Designing a nanobody against 2-phosphoglycerate kinase

The target is 2-phosphoglycerate kinase from Candidatus Kaiserbacteria, possibly a single domain of it: MYPNVQKYNKMWSQGKIDRPLVVLIGGYAGTGKSTLAKQLLDQFPFTNILQTAVLRAILRMFISREKNPFLYVHTYDLPIIDVGERTVSLYDRYRAQVEPIAMSINKIVEFAGTEKQQRIIEGAHVLPEFLHIEPSVIPVEIYLKVSDVDLHKRTIAGPTHNRTLSTRQFKTARAIHDQIIKDAKSMGKEVYEIDEAYSKAMRYIDISLERYFDLEIHLADFFGALADVYRIDTSEARGA

The starting nanobody, numbered sequentially and not by an antibody scheme: EVQLVESGGGLVQAGGSLRLSCVASGIDISDHYMAWYRQPPGNERDWVATIFTDGSKAADSVKGRFTVSRDNAKNTLYLQMNSLEPEDTATYYCWDYANAIWGQGTLVTVSS

Modelled complex:
Amino acid sequence: MYPNVQKYNKMWSQGKIDRPLVVLIGGYAGTGKSTLAKQLLDQFPFTNILQTAVLRAILRMFISREKNPFLYVHTYDLPIIDVGERTVSLYDRYRAQVEPIAMSINKIVEFAGTEKQQRIIEGAHVLPEFLHIEPSVIPVEIYLKVSDVDLHKRTIAGPTHNRTLSTRQFKTARAIHDQIIKDAKSMGKEVYEIDEAYSKAMRYIDISLERYFDLEIHLADFFGALADVYRIDTSEARGA
Amino acid sequence: EVQLVESGGGLVQAGGSLRLSCVASGIDISDHYMAWYRQPPGNERDWVATIFTDGSKAADSVKGRFTVSRDNAKNTLYLQMNSLEPEDTATYYCWDYANAIWGQGTLVTVSS
Repeated sequence: MYPNVQKYNKMWSQGKIDRPLVVLIGGYAGTGKSTLAKQLLDQFPFTNILQTAVLRAILRMFISREKNPFLYVHTYDLPIIDVGERTVSLYDRYRAQVEPIAMSINKIVEFAGTEKQQRIIEGAHVLPEFLHIEPSVIPVEIYLKVSDVDLHKRTIAGPTHNRTLSTRQFKTARAIHDQIIKDAKSMGKEVYEIDEAYSKAMRYIDISLERYFDLEIHLADFFGALADVYRIDTSEARGA
Repeated sequence: EVQLVESGGGLVQAGGSLRLSCVASGIDISDHYMAWYRQPPGNERDWVATIFTDGSKAADSVKGRFTVSRDNAKNTLYLQMNSLEPEDTATYYCWDYANAIWGQGTLVTVSS
């Protein structure tokens, strides 16, 4: 049971709350991000799911291959990019691919706040160090992993793909997968396995909404106490 | 060529302050996401802070003590480090995400 989700959805539908929930789902390909996003769509008044891979495709219209060659390959082909004499790791190359996508993600989250629109954003390009979340939204970050390498081999191909990754491409995929999760854990983010993702995500959203409601109650109590000290009528100021 | 050059490191007492600079040449960094990382002796390189086009974010371990900023006229990234602790001892690196380029690093030693 998710009482704070029910309360939030009710208040949202009544126009009593205007701070949108924004759910950001990170983790590498094949970790169940799209499945989780679709399941969450059934529980909240989200309008659609934004996949960060779409942002990558669009950005190539504006950022040339010369300016950012990393943007022009899938993540599992990052090692192919010739960087000359520069000393950069695989994950450094990944960060370079992510940078312009992260700019777009941050702007979309900002717009969700100003437009009062709930959002789900999912993709491998959702990385904690890049997220700049304004207080105008209720942010929820969730990162998905697949610890079982053989399972990941199967899930990364996806049900719609007729091709499997080469051995080199899969090694690259695992390295990026593992580093995303290592970084997310080091920054205190929620990391879930593919098979537990929905139940843990719903619980985490419910807890995150509870924390939001507790904060709002404490702020209201504080301003009420302040108004009593200065004899200020707060009845009109407290209205939604 | 394209280079990032850090400076401003040195020895400082605990509780002290230090400002690091990262001067970029051969590229214009004014609209880039940039970051500071640090590598403590014998450890991996850790993220310290990222500057966005209109804001910044710092790791929890340095939040409130370290501030990243940028001077576009000088093509320079800064890291203001206050209330330094011995655990802040590391080589500090400037990173440009867009070009995937590291600086060579500047050493900060914080004595107790």

All structures and outcomes here come from computation, and none has been checked in the laboratory.

1. What does Tyr97→Phe do in the binder's CDR3 loop? Result: The swap is expected to reduce affinity sharply. Tyr97 lies against the target's Arg95, Glu99, Glu129 and Phe130 and hydrogen-bonds to Glu129. Phenylalanine keeps the ring but lacks the hydroxyl, and the variant cannot be placed reliably on the target. That hydrogen bond may therefore matter, at least in the setting of the starting design.

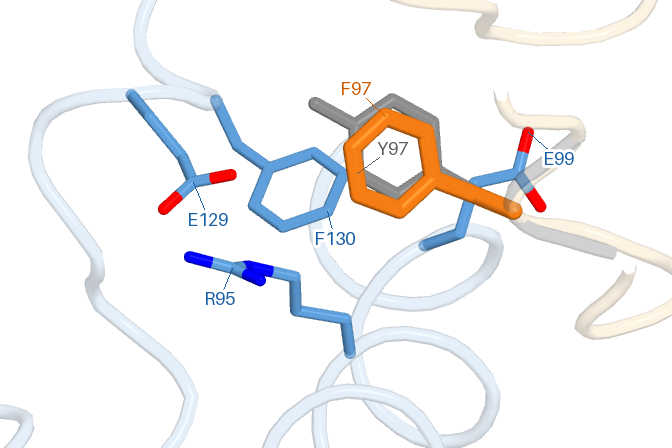
Tyr97→Phe, with the old side chain in gray, the new one in orange, and target Arg95, Glu99, Glu129 and Phe130 in blue. Here and below, any dashes link polar atoms that lie close in one sampled model; only those that persist from model to model count as bonds in the text.

2. How does Trp95→Arg, also in CDR3, compare with the start? Result: It is computed to be favorable and becomes the current lead. Tryptophan rests against target Asp92, whereas arginine forms a salt bridge with it. Pairing these charges appears to outweigh two costs: the new arginine sits near the target's own Arg95, and binder Tyr37 loses its contacts with target Arg95 and Glu129.

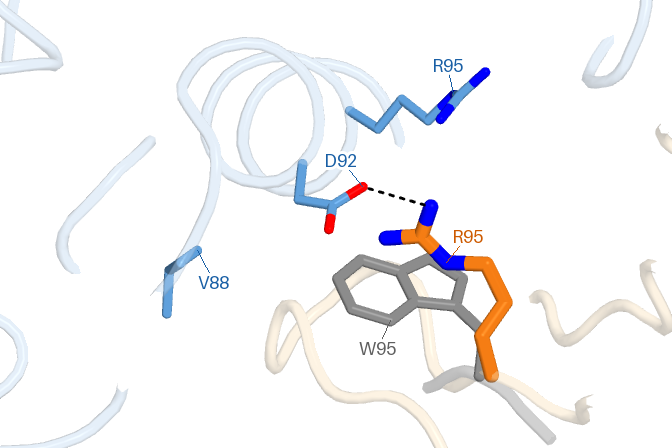
Trp95→Arg beside target Val88, Asp92 and Arg95.

3. What follows from Arg95→Lys/Tyr97→Phe in the binder? Result: The pair is expected to enhance affinity and is carried forward. Lys95 keeps the salt bridge to target Asp92 without the close approach to target Arg95, which regains its hydrogen bond with binder Tyr37. Binder Ala100 gains contact with target Val88, while binder Asp54 loses a salt bridge to target Lys107. Phe97 touches target Arg95, Glu99 and Phe130 just as tyrosine does. The tyrosine's bond to target Glu129 is already absent after trial 2, which may explain why the hydroxyl is now dispensable.

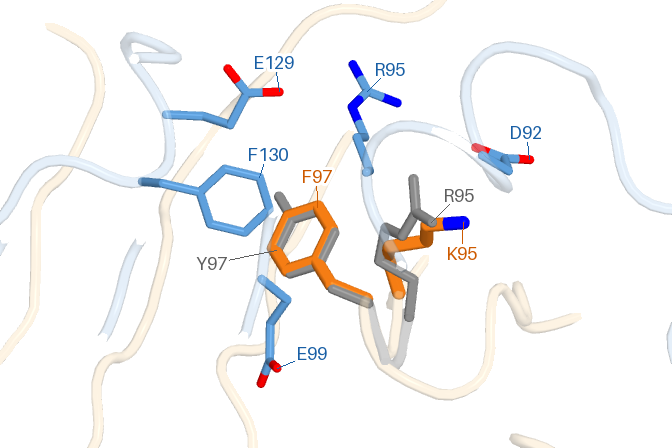
Arg95→Lys/Tyr97→Phe with target Asp92, Arg95, Glu99, Glu129 and Phe130.

4. How does the binder's CDR2 respond to Thr53→Tyr/Gly55→Asn? Result: The swaps are computed to be strongly unfavorable. Thr53 only grazes target Met103, and Gly55 only grazes target His132. With both enlarged, no dependable binding arrangement emerges. The loop may lack room or need glycine's backbone freedom, but such light contacts do not establish a cause.

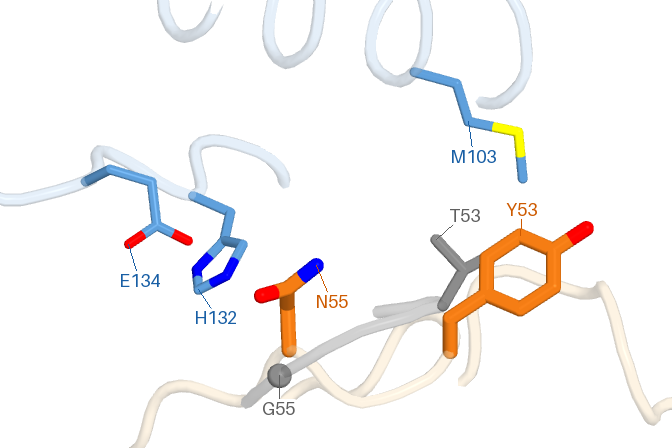
Thr53→Tyr/Gly55→Asn laid onto the earlier design's pose, near target Met103, His132 and Glu134.

5. What is the effect of Tyr33→Leu/Asn99→Tyr, in CDR1 and CDR3? Result: Affinity is expected to fall steeply. Binder Tyr33 nestles against target Glu99, Ala102, Met103 and Phe130, hydrogen-bonds to Asn106, and bonds through its backbone to Glu99. The backbone of binder Asn99 bonds to target Arg86. The variant has no convincing placement. Leucine lacks both ring and hydroxyl, a plausible cause, though the added bulk at position 99 may contribute.

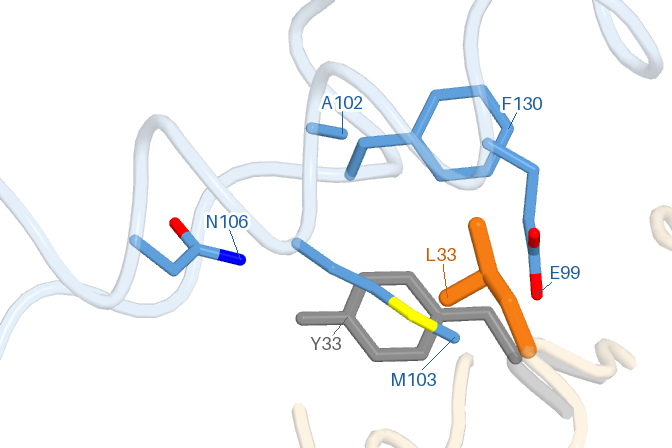
Tyr33→Leu laid onto the earlier design's pose, among target Glu99, Ala102, Met103, Asn106 and Phe130.

6. What about Tyr33→Ser/Asn99→Tyr? Result: This pair is also computed to be highly unfavorable. Serine offers a hydroxyl but is probably too short to span the surface that Tyr33 covers, and the complex is again uncertain. Because this trial and the previous one share Asn99→Tyr, neither isolates the role of binder position 33.

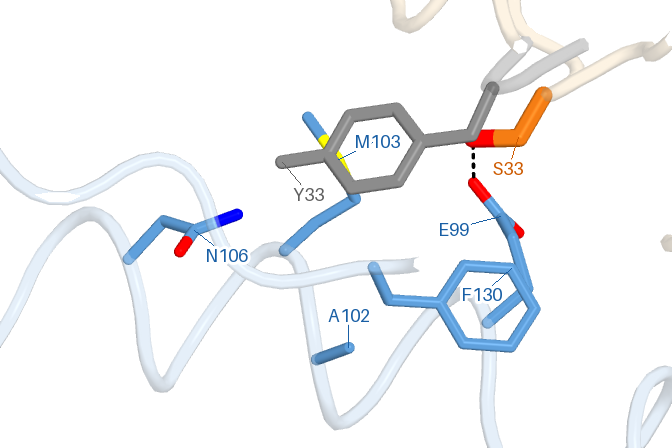
Tyr33→Ser with target Glu99, Ala102, Met103, Asn106 and Phe130.

7. How does Thr50→His/Ala98→Val, in CDR2 and CDR3, fare? Result: It is expected to reduce affinity greatly. Binder Thr50 hydrogen-bonds to the backbone of target Glu129, while binder Ala98 brushes target Phe70, Ala96 and Glu99. The variant yields no trustworthy complex. Histidine may be unable to reproduce threonine's short-range bond, but its effect cannot be separated from valine's.

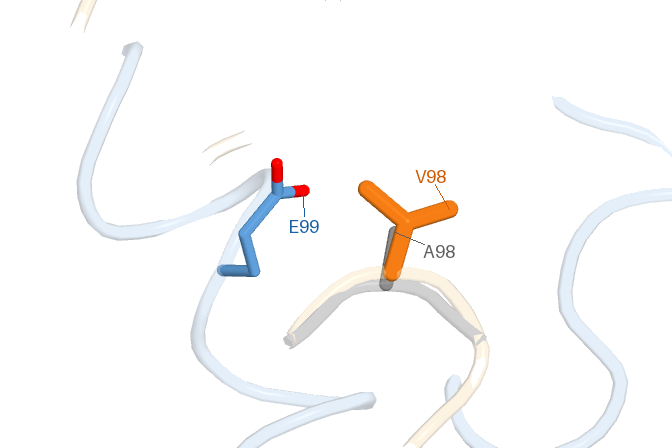
Ala98→Val laid onto the earlier design's pose, next to target Glu99.

8. What happens with Tyr33→Ser/Lys57→Met/Phe97→Ile, one swap in each binder loop? Result: The combination is computed to be very unfavorable. It removes two rings that lie against target Glu99 and Phe130, along with the amino group through which Lys57 bonds to the target backbone at Pro128 and Leu131. No reliable fit is found, and any of these losses could be responsible.

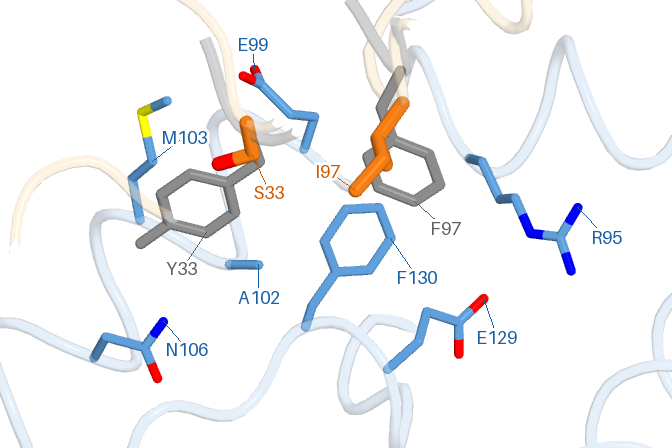
Tyr33→Ser/Phe97→Ile laid onto the earlier design's pose, with target residues including Arg95, Glu99, Asn106 and Phe130.

9. What does Thr53→Ala/Gly55→Arg do in CDR2? Result: A large reduction in affinity is expected. The original residues make only glancing contact with target Met103 and His132, yet the variant cannot be positioned with confidence. As in trial 4, binder Gly55 is replaced, which hints that the loop needs glycine there, although both trials also remove Thr53.

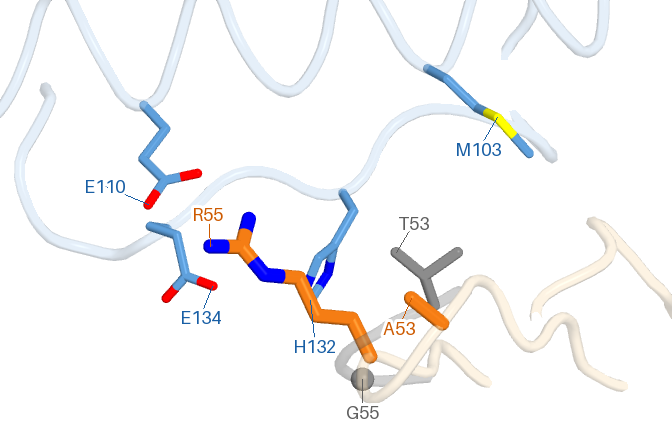
Thr53→Ala/Gly55→Arg laid onto the earlier design's pose, near target Met103, Glu110, His132 and Glu134.

10. How does Asp54→Ser, in the same loop, compare? Result: Predicted affinity is essentially unchanged, and the current lead keeps Asp54. Serine removes a negative charge near target Glu110 and makes a backbone hydrogen bond to target His132. Both changes look helpful, so the contacts do not explain the lack of benefit.

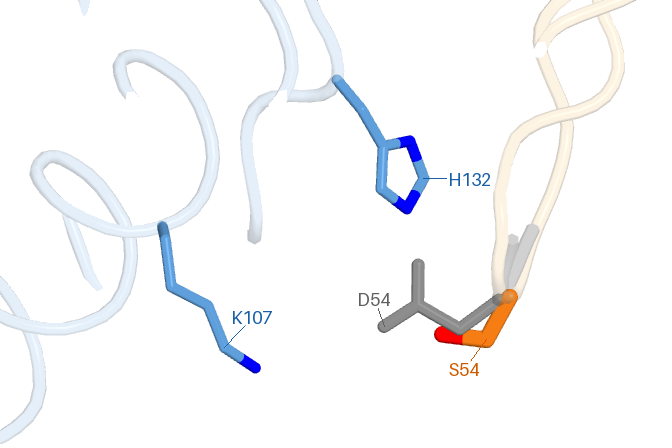
Asp54→Ser beside target Lys107 and His132.

11. What comes of Phe97→Tyr/Ala98→Arg/Asn99→Ser in CDR3? Result: Together they are expected to enhance affinity, and all three enter the current lead. Where alanine hardly reaches the target, Arg98 lies along target Glu99 and forms a salt bridge with it. Tyr97 keeps the ring's contacts, and Ser99 keeps the backbone bond to target Arg86, though binder Ala100 leaves target Val88. The new charge pair is the likeliest source of the gain, but no variant tests it alone.

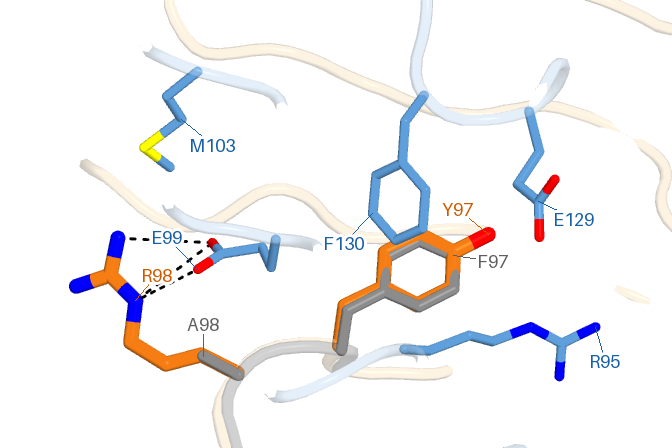
Phe97→Tyr/Ala98→Arg with target Arg95, Glu99, Met103, Glu129 and Phe130.

12. What does Thr50→Ile do on its own in CDR2? Result: The swap is computed to be unfavorable. Isoleucine touches target Glu129 but cannot make threonine's hydrogen bond to its backbone. Binder Trp47 and Phe52 lose contact with target Glu129 and Leu131, respectively, while binder Asp54 gains a salt bridge to target Lys107. In keeping with trial 7, this site seems to prefer a small side chain bearing a hydroxyl.

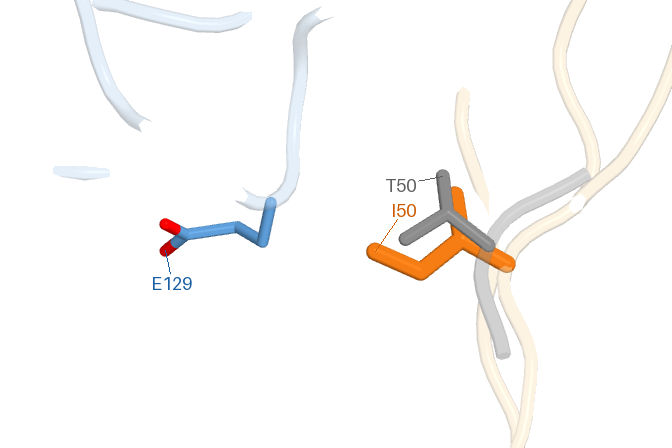
Thr50→Ile next to target Glu129.

13. How does Asp28→Lys/Lys95→Trp/Tyr97→Phe, in CDR1 and CDR3, affect the binder? Result: It is expected to reduce affinity severely. Asp28 has no lasting target contact, but replacing Lys95 removes the salt bridge to target Asp92, and no credible binding mode remains. Binder Trp95 and Phe97 also occur together in trial 1, suggesting a poor pairing, although an effect of Lys28 cannot be excluded.

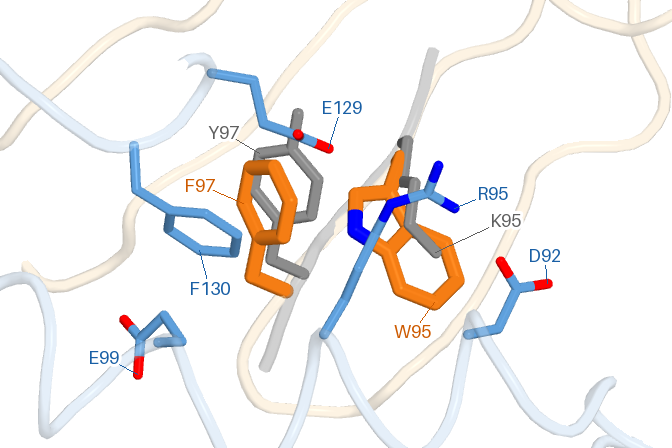
Lys95→Trp/Tyr97→Phe with target Asp92, Arg95, Glu99, Glu129 and Phe130.

14. What is the outcome of Tyr97→Trp/Ile101→Tyr in CDR3? Result: The pair is computed to be strongly unfavorable. Trp97 still meets target Glu99 and Phe130 but loses Arg95, and Tyr101 gives up isoleucine's contact with target Arg86. The binder shifts, making new contacts through Tyr37 and Ala100 while its Tyr33 parts from target Glu99 and Ala102. One or both larger rings may be displacing it from a better fit.

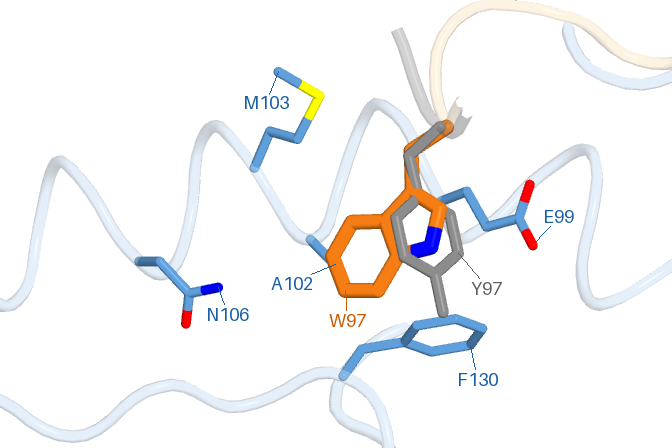
Tyr97→Trp with the old binder laid onto the new pose, showing target Glu99, Ala102, Met103, Asn106 and Phe130.

15. What follows from His32→Met/Tyr33→Phe/Ala100→Tyr, in CDR1 and CDR3? Result: Affinity is expected to drop substantially. Phe33 preserves the ring's packing but loses the hydrogen bonds to target Asn106 and Glu99, and Met32 loses histidine's faint contacts. Tyr100 trades target Asp92 for Phe70, Ile81, Val88 and Ala96, and binder Tyr37 and Tyr97 gain bonds to target Glu129. These additions apparently fail to compensate. The lost bonds at position 33 are a reasonable suspect, though the three swaps are not separated.

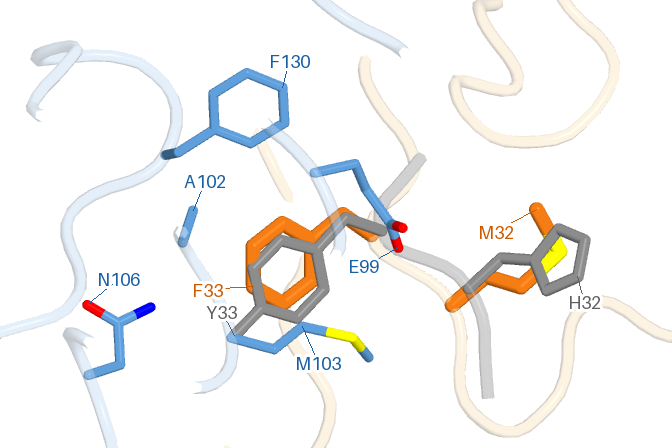
His32→Met/Tyr33→Phe with target Glu99, Ala102, Met103, Asn106 and Phe130.

16. How does Phe52→His/Thr53→Gly fare in CDR2? Result: It is expected to reduce affinity. Phe52 covers target Phe130, Leu131 and His132, whereas the smaller, more polar histidine meets Met103 instead. Neither residue at binder position 53 holds a target contact. Binder Tyr33 gains a bond to the Met103 backbone, and binder Asp54 moves clear of target Glu110, but binder Lys57 approaches the like-charged target Lys189. Lost aromatic packing may explain the decline, as may a loop loosened by glycine.

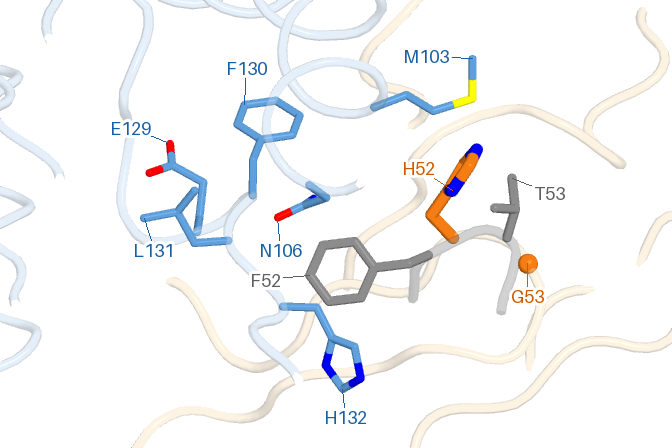
Phe52→His/Thr53→Gly with target residues including Met103, Phe130, Leu131 and His132.

The best design overall comes from trial 11 and differs from the start by Trp95→Lys/Ala98→Arg/Asn99→Ser. It is computed to be far more favorable than the starting nanobody, and its interface is predicted with confidence.

Its sequence: EVQLVESGGGLVQAGGSLRLSCVASGIDISDHYMAWYRQPPGNERDWVATIFTDGSKAADSVKGRFTVSRDNAKNTLYLQMNSLEPEDTATYYCKDYRSAIWGQGTLVTVSS

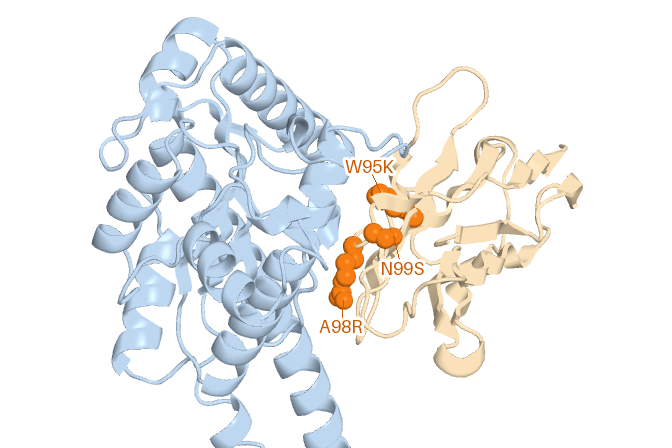
The whole final complex, with the target in pale blue, the binder in pale orange and the side chains that differ from the start as orange spheres.

Against this target, the predictions favor positive charges in CDR3 that meet acidic helix residues: binder Lys95 with target Asp92, and binder Arg98 with target Glu99. Arginine also serves at binder position 95, though lysine appears to sit more comfortably near target Arg95.

They also favor aromatic rings around target Phe130. The binder supplies Tyr33, which additionally bonds to target Asn106, along with Phe52 and Tyr97. Phenylalanine is tolerated at 97 alongside Lys95. Binder Thr50 and Lys57 provide hydrogen bonds to the target backbone at Pro128, Glu129 and Leu131, while either asparagine or serine at binder position 99 allows a backbone bond to target Arg86. Framework residues Tyr37, Glu44, Trp47 and Trp102 complete the modelled interface, although no trial varies them.

The predictions argue against isoleucine at binder position 50 and against pairing Trp95 with Phe97. More tentatively, because the swaps come in groups, they discourage replacing the binder's Tyr33, Phe52, Thr53 or Gly55, or putting larger rings at positions 97 and 99 to 101. The favored pattern adds complementary charges while leaving the existing aromatic packing and backbone hydrogen bonds in place.